# Designing a minibinder for a loop-rich surface of a Rhodococcus isomerase

A surface built largely from loops poses a mixed chemical problem. Exposed backbone and charged groups lie among prolines and aromatic rings, so a partner must cover the nonpolar patches while compensating for the water it strips from their polar neighbors. The target here, 5-carboxymethyl-2-hydroxymuconate Delta-isomerase from Rhodococcus, presents such a surface to an 87-residue minibinder.

Target sequence: MPHVAIEYTGNLADSLDVNSLVDTLHSAAQKLGVFPHWGIRTYASAIDRYRIADDIAGGDTGYVHVRVKIAGGKDAPTVQRIVDELHSALGRELEEVSSHRPVGFQLEVFEFDPTTTRSGGSIPGSPTAANNAQQSAPSNERR

Starting binder: DEVIKEYNFMVNGIAITLNLKKDGSLIPLEQDYFIPKHPISKEDIKKMQELIKELQKKAKGMSPEEIKKAVEELEKELKKLLGDDAN

Predicted complex (target, then binder):
Amino acid sequence: MPHVAIEYTGNLADSLDVNSLVDTLHSAAQKLGVFPHWGIRTYASAIDRYRIADDIAGGDTGYVHVRVKIAGGKDAPTVQRIVDELHSALGRELEEVSSHRPVGFQLEVFEFDPTTTRSGGSIPGSPTAANNAQQSAPSNERR
Amino acid sequence: DEVIKEYNFMVNGIAITLNLKKDGSLIPLEQDYFIPKHPISKEDIKKMQELIKELQKKAKGMSPEEIKKAVEELEKELKKLLGDDAN
């Protein structure tokens, strides 16, 4: 289940539409057609203390770092498509910002270990969504 | 391409979803890992991924009814590999 974790330097807050960035990356992840829609999690955090390249601490230069955690088992062409499509969507979101100030970005995809990862909760559409018991119980469950 | 059918099941806490596209391709979605009843090894995960990939390849040229039967057989094979929740 993918996490699309966005960190951006706080100097971008006045020129970057962060909600638009979240929605754009979320929609791009949905359009890839390889993730259950209930399992895509996209979120952003502002970074208050930063120094980018040769600029001063807290300077005008900005950066956006996106880390995408996915499950393993995808073939290399599929992983490449995830990287390329999400990186392209990120770049498009930053075009206007880039025309007015120095900004860098990086997107990386990495796989979590399925033997040490556990999901849960009540997100609608997930297998555990309705532990209201009667509605979500598998008909063949024998516990 | 448009999804015309979704097949989903859970085996030993692993949520498995396969989408049948209008062009006849069967696309396995990323699995999720909930609470297992039996220990899961990396070897079992690797074998599971191989079985799913084999079905995806075999599904090319199958009718929707043939695909439904093949997915039911995949579920049986995965229960054998990963453990059956119903025992």
């Amino acid at each position: 289940m993918p996490h699309v974790a966005i960190e951006y330097t706080g100097n971008l807050a006045d020129s970057l539409d962060v909600n638009s960035l979240v929605d754009t990356l979320h929609s791009a992840a949905q359009k890839l057609g390889v993730f259950p829609h209930w399992g895509i999690r996209t979120y952003a955090s502002a970074i208050d203390r930063y120094r980018i390249a040769d600029d001063i601490a807290g300077g005008d230069t900005g950066y956006v770092h996106v880390r995408v955690k996915i499950a393993g088992g995808k073939d290399a062409p599929t992983v490449q498509r995830i990287v390329d499509e999400l990186h392209s969507a990120l770049g498009r979101e930053l075009e206007e910002v880039s025309s007015h100030r120095p900004v860098g970005f990086q997107l990386e995809v990495f796989e979590f270990d399925p033997t040490t990862t556990r999901s849960g909760g009540s997100i609608p559409g997930s297998p555990t969504a309705a532990n209201n018991a009667q509605q979500s119980a598998p008909s063949n469950e024998r516990r | 391409d448009e999804v015309i059918k979704e097949y989903n099941f859970m085996v030993n806490g692993i949520a498995i979803t396969l989408n049948l596209k209008k062009d006849g391709s069967l696309i396995p979605l990323e699995q999720d890992y909930f609470i297992p009843k039996h220990p899961i090894s990396k070897e079992d995960i690797k074998k599971m991924q191989e079985l799913i990939k084999e079905l995806q390849k075999k599904a090319k040229g199958m009718s929707p009814e043939e695909i439904k039967k093949a997915v039911e057989e995949l579920e049986k094979e995965l229960k054998k590999l990963l453990g059956d929740d119903a025992n």

All complex structures are predicted, and each effect on binding is computed from them rather than measured. Every mutant is made from the best binder so far, called the incumbent, and compared with it.

## The binder's central loop and its flanks

The Y33W mutant ranks worse than the starting design. In the binder's central loop, Y33 lies against target F112 and P114 and shares a backbone hydrogen bond with target S119. Tryptophan leaves the binder without a reliable placement, suggesting that its larger ring system fits this spot poorly.

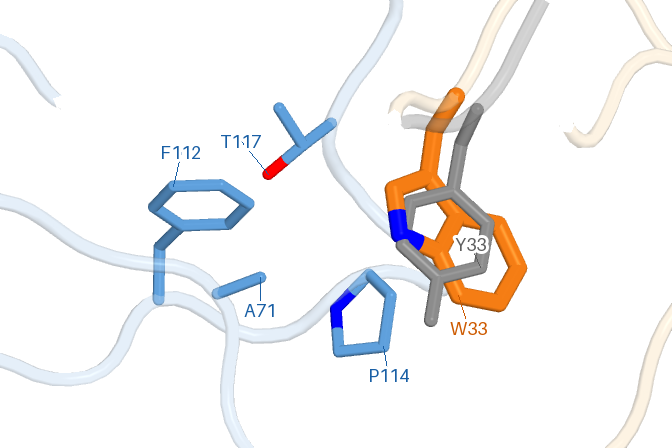
Y33W beside target F112 and P114, with the old side chain in gray, the new one in orange and target residues in blue. These views use one predicted model apiece and draw its polar contacts as dashes; the text goes by what most predictions agree on, which may be fewer bonds.

Together, F34Y, I35E and H38Y leave the ranking essentially unchanged and are not kept. Y34 retains the packing of F34 against target S119, G120, P127 and T128, but both it and binder D32 lose target W38, while binder A15 gains target P127. E35 grazes target R118, where isoleucine has no steady contact, and position 38 stays unengaged. These gains and losses may offset one another.

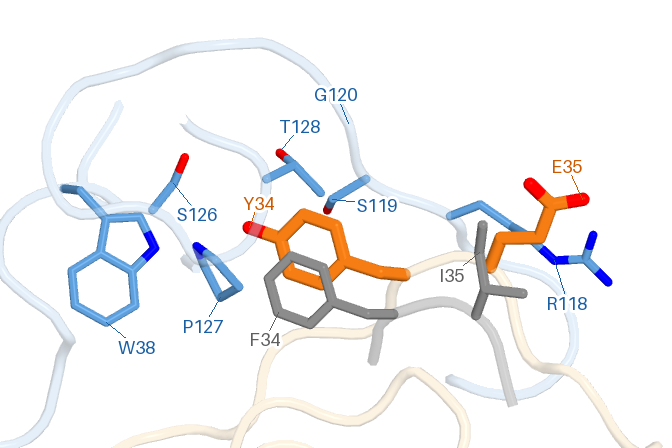
F34Y and I35E with target W38, R118, S119 and P127.

Pairing D32E with F34I is computed to be unfavorable. In the incumbent, D32 touches target M1 and W38 and hydrogen-bonds to target S119, next to the patch covered by F34. The mutant has no dependable docking arrangement. A branched isoleucine may substitute poorly for a flat ring, but this pair alone cannot assign the cause.

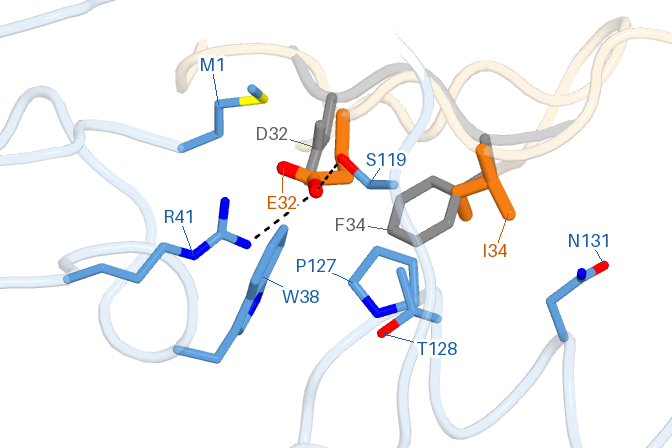
D32E and F34I among target M1, W38, R41, S119 and P127.

The mutant carrying E30Q, S41H and I45Y ranks worse. Binder E30 forms a salt bridge with target K74 and accepts hydrogen bonds from the backbone of target M1 and A71. Binder S41 skims target T115, and I45, in the first helix, rests on target P114. The new complex is uncertain, and either the lost charge or the added bulk could be responsible.

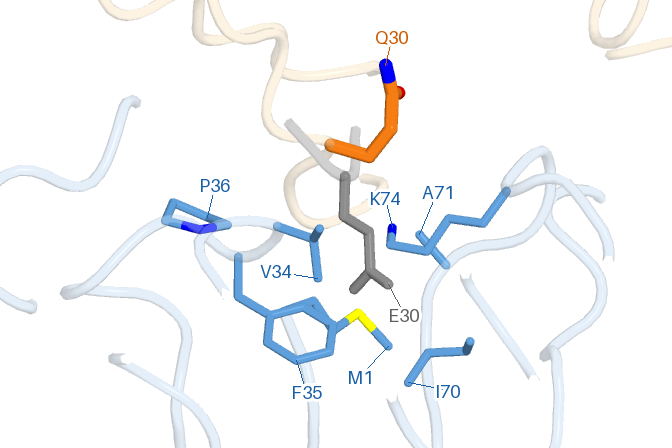
E30Q with target M1, F35, A71 and K74.

On its own, F34L ranks worse than the incumbent. Phenylalanine spans a patch that includes target W38, G120 and P127, whereas the leucine mutant cannot be placed with confidence. Since leucine is also hydrophobic and tyrosine is tolerated in an earlier combination, the site appears to prefer a broad aromatic face.

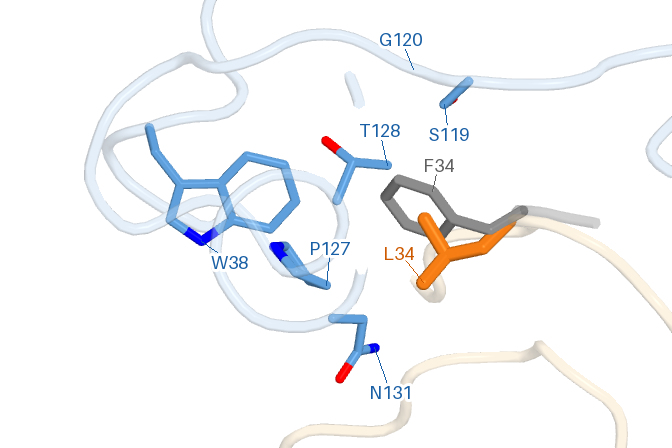
F34L against target W38, S119, G120, P127 and T128.

Combining F34V, P36E and S41Y is computed to be unfavorable. The mutations remove the ring at position 34, replace a proline that leans on target R118, and enlarge a side chain near target T115. No credible complex results. Glutamate could in principle pair with the arginine, but lost aromatic packing or a more flexible loop may outweigh that.

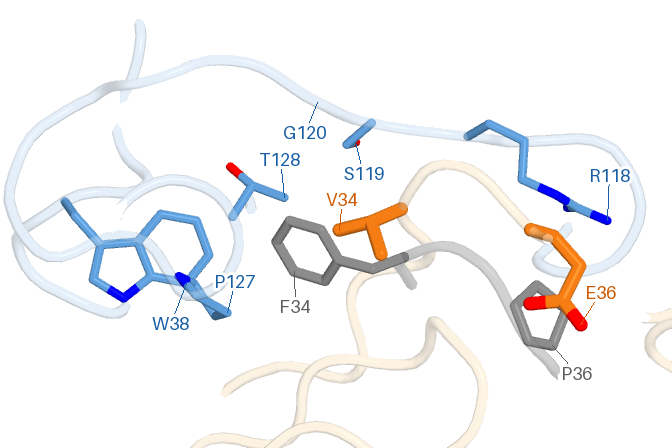
F34V and P36E near target W38, R118 and P127.

With E30R and F34L, the binder ranks worse. Arginine puts a positive charge where E30 pairs with target K74, and leucine again removes the ring beside target W38. The binding arrangement is unresolved. Repulsion is plausible, but F34L is already unfavorable alone, so the cost of arginine is unknown.

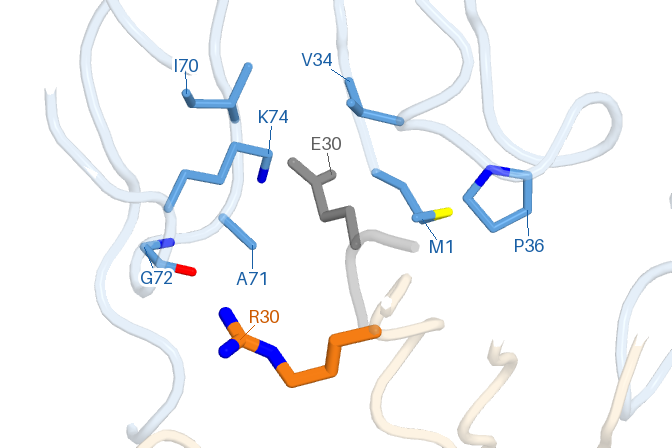
E30R, laid onto the earlier design's pose, near target M1, A71 and K74.

The double mutation L29Y and I35Y is computed to be unfavorable. Binder L29 nestles against the nonpolar run of target V34, F35 and P36, while I35 has no regular partner. Neither tyrosine can be located reliably. The hydrophobic patch may suit leucine better than a longer, hydroxyl-tipped ring, although the two changes are not separated.

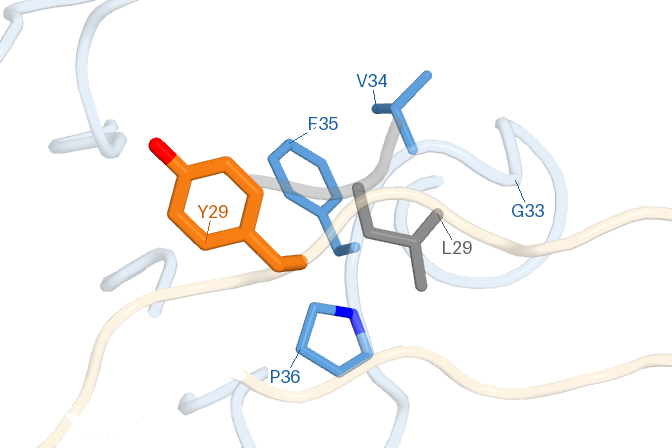
L29Y alongside target G33, V34, F35 and P36.

Introducing Y33E and I40H makes the design rank far worse. Y33 covers target F112 and P114, whereas I40 only brushes target T115, and the mutant finds no convincing position. Placing a carboxylate against those nonpolar rings is the likelier problem, though the histidine may contribute.

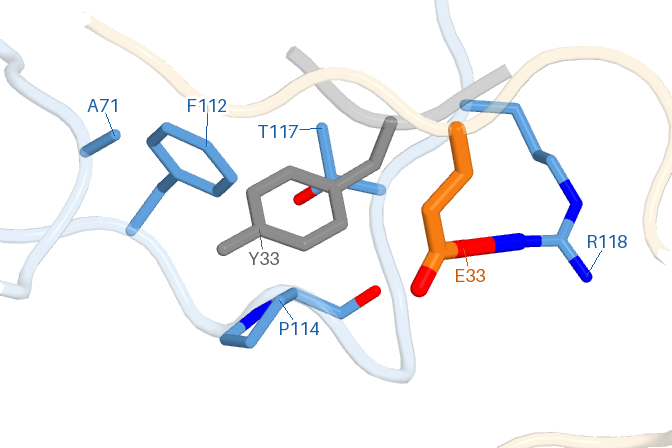
Y33E with target F112, P114, T117 and R118.

The single mutation D32E ranks better. Glutamate preserves the aspartate's contacts with target M1 and W38 and its hydrogen bond to target S119, while adding packing against that serine and a salt bridge to target R41. The extra methylene apparently brings the charge within reach of the arginine. This mutant becomes the incumbent, and its result points to F34I as the liability in the earlier pairing.

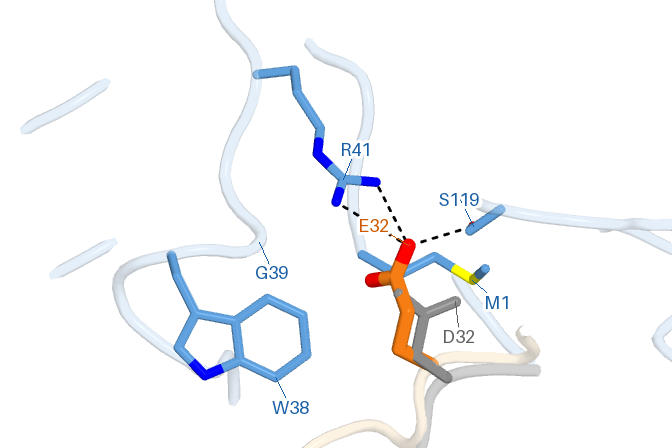
D32E among target M1, W38, R41 and S119.

## The binder's first strand and the central loop

M10E combined with Y33M ranks far worse. In the incumbent, M10 on the first strand contacts target P127, and Y33 contacts target F112 and P114. The mutant yields no trustworthy structure of the complex. Charging one nonpolar contact and removing the ring from another could each be costly.

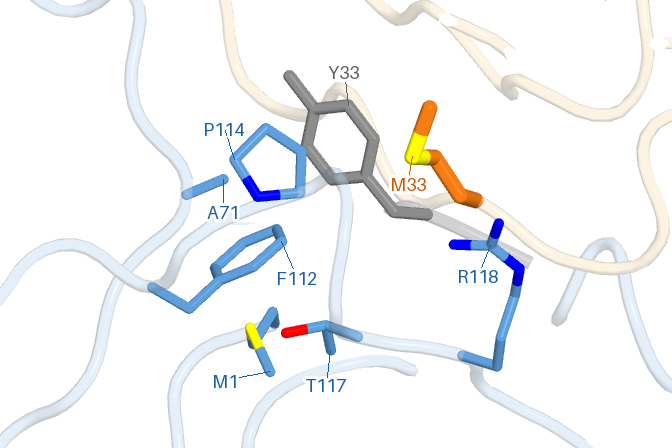
Y33M near target M1, A71, F112 and P114.

The pair E6Y and E30D is computed to be favorable, and both mutations are carried forward. E6 has no steady partner, but Y6 packs against and hydrogen-bonds to target N140, and its backbone pairs with that of target E141. The shorter D30 keeps the salt bridge to target K74 and hydrogen bonds to target V34 and A71. In this model it gives up some packing and its hydrogen bond to target M1, whose backbone now bonds to binder E32. The new strand contacts may explain the gain, but neither mutation is tested alone.

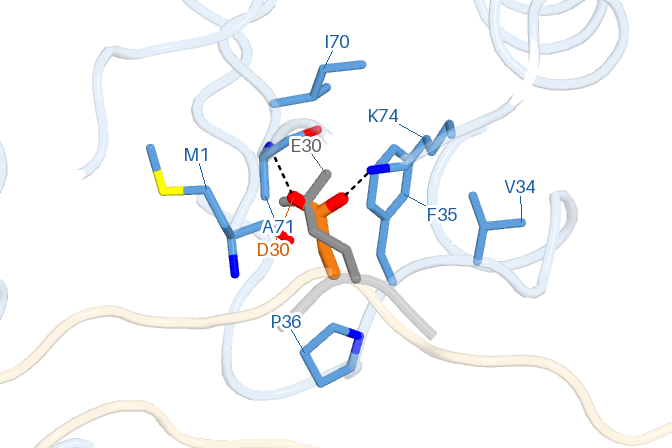
E30D with target M1, V34, A71 and K74.

A mutant bearing N8P and M10L ranks far worse. N8 makes only glancing contact with target R143, and M10 lies on target P127. After the changes, the binder's placement is doubtful. Proline lacks a backbone amide hydrogen and may disrupt the strand, while leucine may lack the reach of methionine.

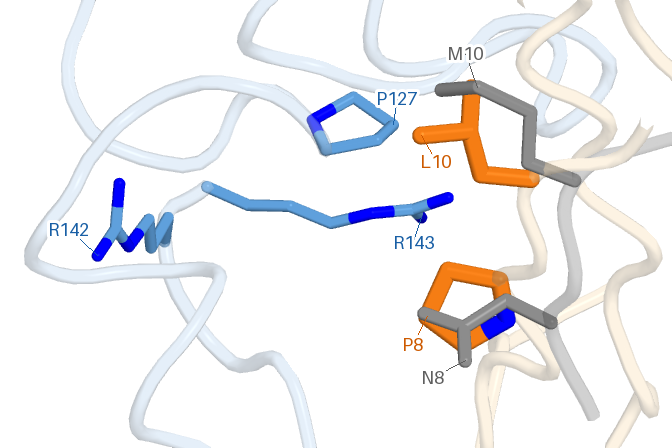
N8P and M10L near target P127, R142 and R143.

With N8M and Q49H, the design ranks better and replaces the incumbent. M8 trades the asparagine's faint contact with target R143 for light touches on target W38, G125, P127 and S136. On the first helix, H49 covers target G72 as well as the G73 reached by glutamine. Binder Q31 also gains a backbone hydrogen bond with target M1, and D30 regains packing against target K74. Methionine plausibly suits its partly nonpolar surroundings, and a flat imidazole the exposed glycines, but their shares are unknown.

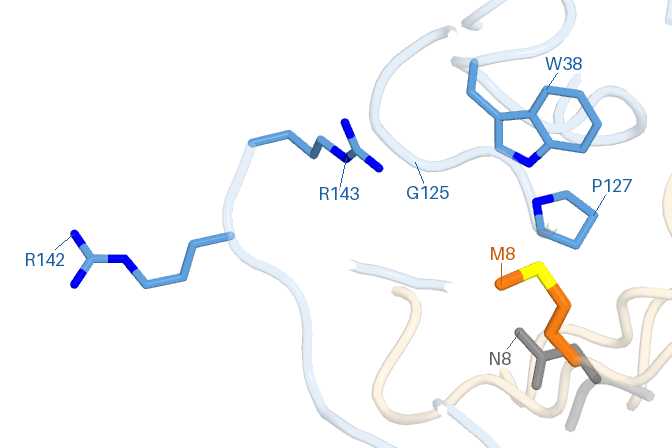
N8M with target W38, G125, P127 and R143.

Making Y7F and I27H together is computed to be unfavorable. Position 7, previously without a consistent contact, now grazes target N140, while position 27 on the third strand loses a marginal touch on target G33. These small differences do not explain the result.

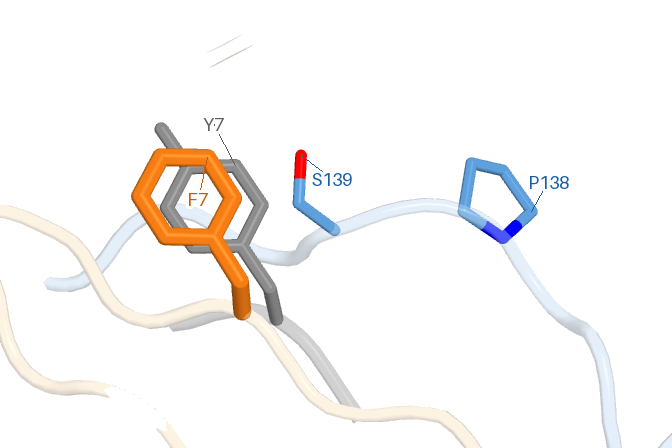
Y7F beside target P138 and S139.

The triple mutant K5A, M8F and D30P ranks far worse. K5 and M8 touch the target only lightly, whereas D30 engages target K74 and the backbone of target M1, V34 and A71. No well-defined complex emerges. Proline removes both the carboxylate and the backbone amide hydrogen, making it the leading suspect, though an unproven one.

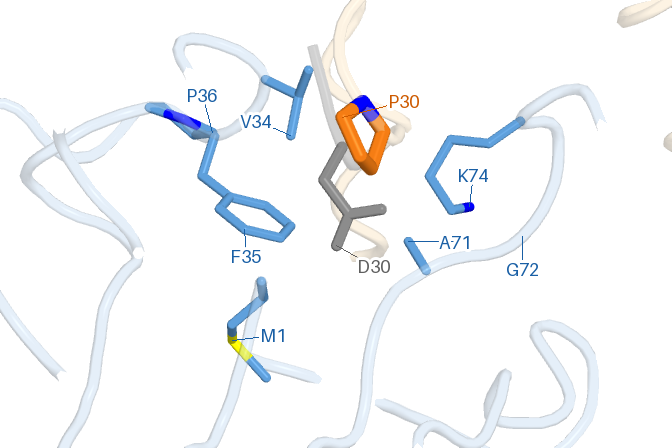
D30P among target M1, V34, A71 and K74.

Y6K together with D30W is computed to be strongly unfavorable. In the current incumbent, Y6 merely skims target Q135 and S139, so its earlier hydrogen bonds appear not to be durable. D30 remains tightly engaged between target M1, A71 and K74. The mutant cannot be docked convincingly, consistent with a site that favors an acid over a bulky ring, although the lysine may also matter.

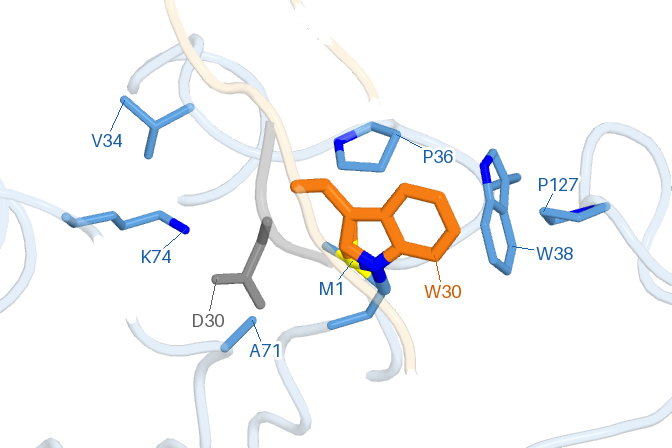
D30W near target M1, W38, A71 and K74.

## The loop's edge and the binder's first helix

The combination of I35D, S41T and Q56E ranks better, and all three mutations are retained. Where I35 only brushes target R118 and S119, D35 forms a salt bridge with the arginine. T41, like serine, just reaches target T115, and helix position 56 has no steady contact before or after. Binder M8 also settles against target P127. The salt bridge is the most evident explanation, but it is not isolated. The earlier glutamate at position 35 only grazes the arginine, which could reflect its length or the different surrounding sequence.

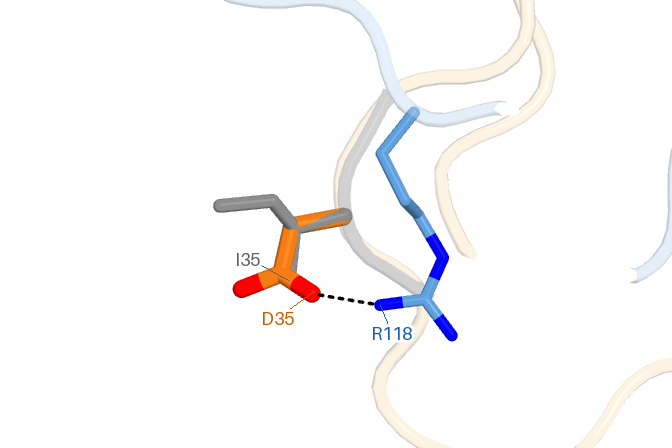
I35D beside target R118.

## The assembled interface

This last mutant is the best design overall. It carries E6Y, N8M, E30D, D32E, I35D, S41T, Q49H and Q56E, ranks far better than the start, and has a confidently predicted interface.

Final binder: DEVIKYYMFMVNGIAITLNLKKDGSLIPLDQEYFDPKHPITKEDIKKMHELIKELEKKAKGMSPEEIKKAVEELEKELKKLLGDDAN

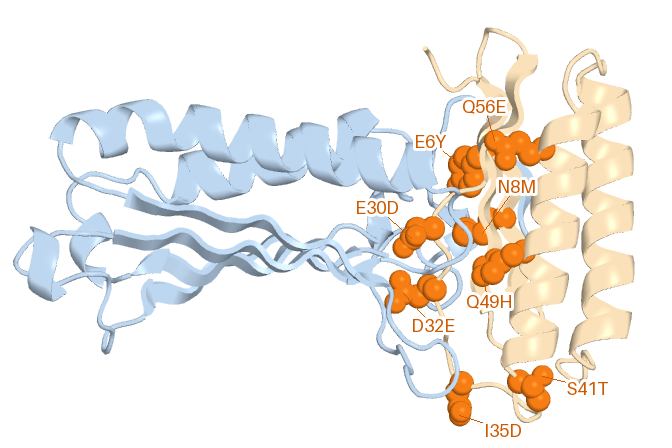
The whole final complex, with the target in pale blue, the binder in pale orange and side chains that differ from the start as orange spheres.

The predictions favor an interface carried by binder residues 29 to 36, with acids interleaved among nonpolar side chains. Aspartate 30 meets target K74 and nearby backbone, glutamate 32 reaches target R41, and aspartate 35 pairs with target R118. Side-chain length matters as well as charge, most clearly at position 32, the only gain traced to a single mutation. Around these acids, the models favor leucine 29 on target V34, F35 and P36, tyrosine 33 on target F112 and P114, and phenylalanine 34 between target W38 and P127, where tyrosine may also serve.

Supporting contacts come from binder M8, M10 and A15 around target P127. On the first helix, K42 pairs with target D113, I45 covers target P114, and H49 lies over target G72 and G73.

The predictions disfavor aliphatic residues at binder position 34 and tryptophan at 33. With less certainty, because the evidence comes from combined mutations, they also argue against losing the ring at 33, abandoning the acid at 30, enlarging L29, replacing M10 or putting proline in the first strand. What they favor overall is a loop that lays fitted rings on the target's nonpolar patches, hydrogen-bonds to its exposed backbone, and offers each neighboring positive charge a carboxylate of suitable reach.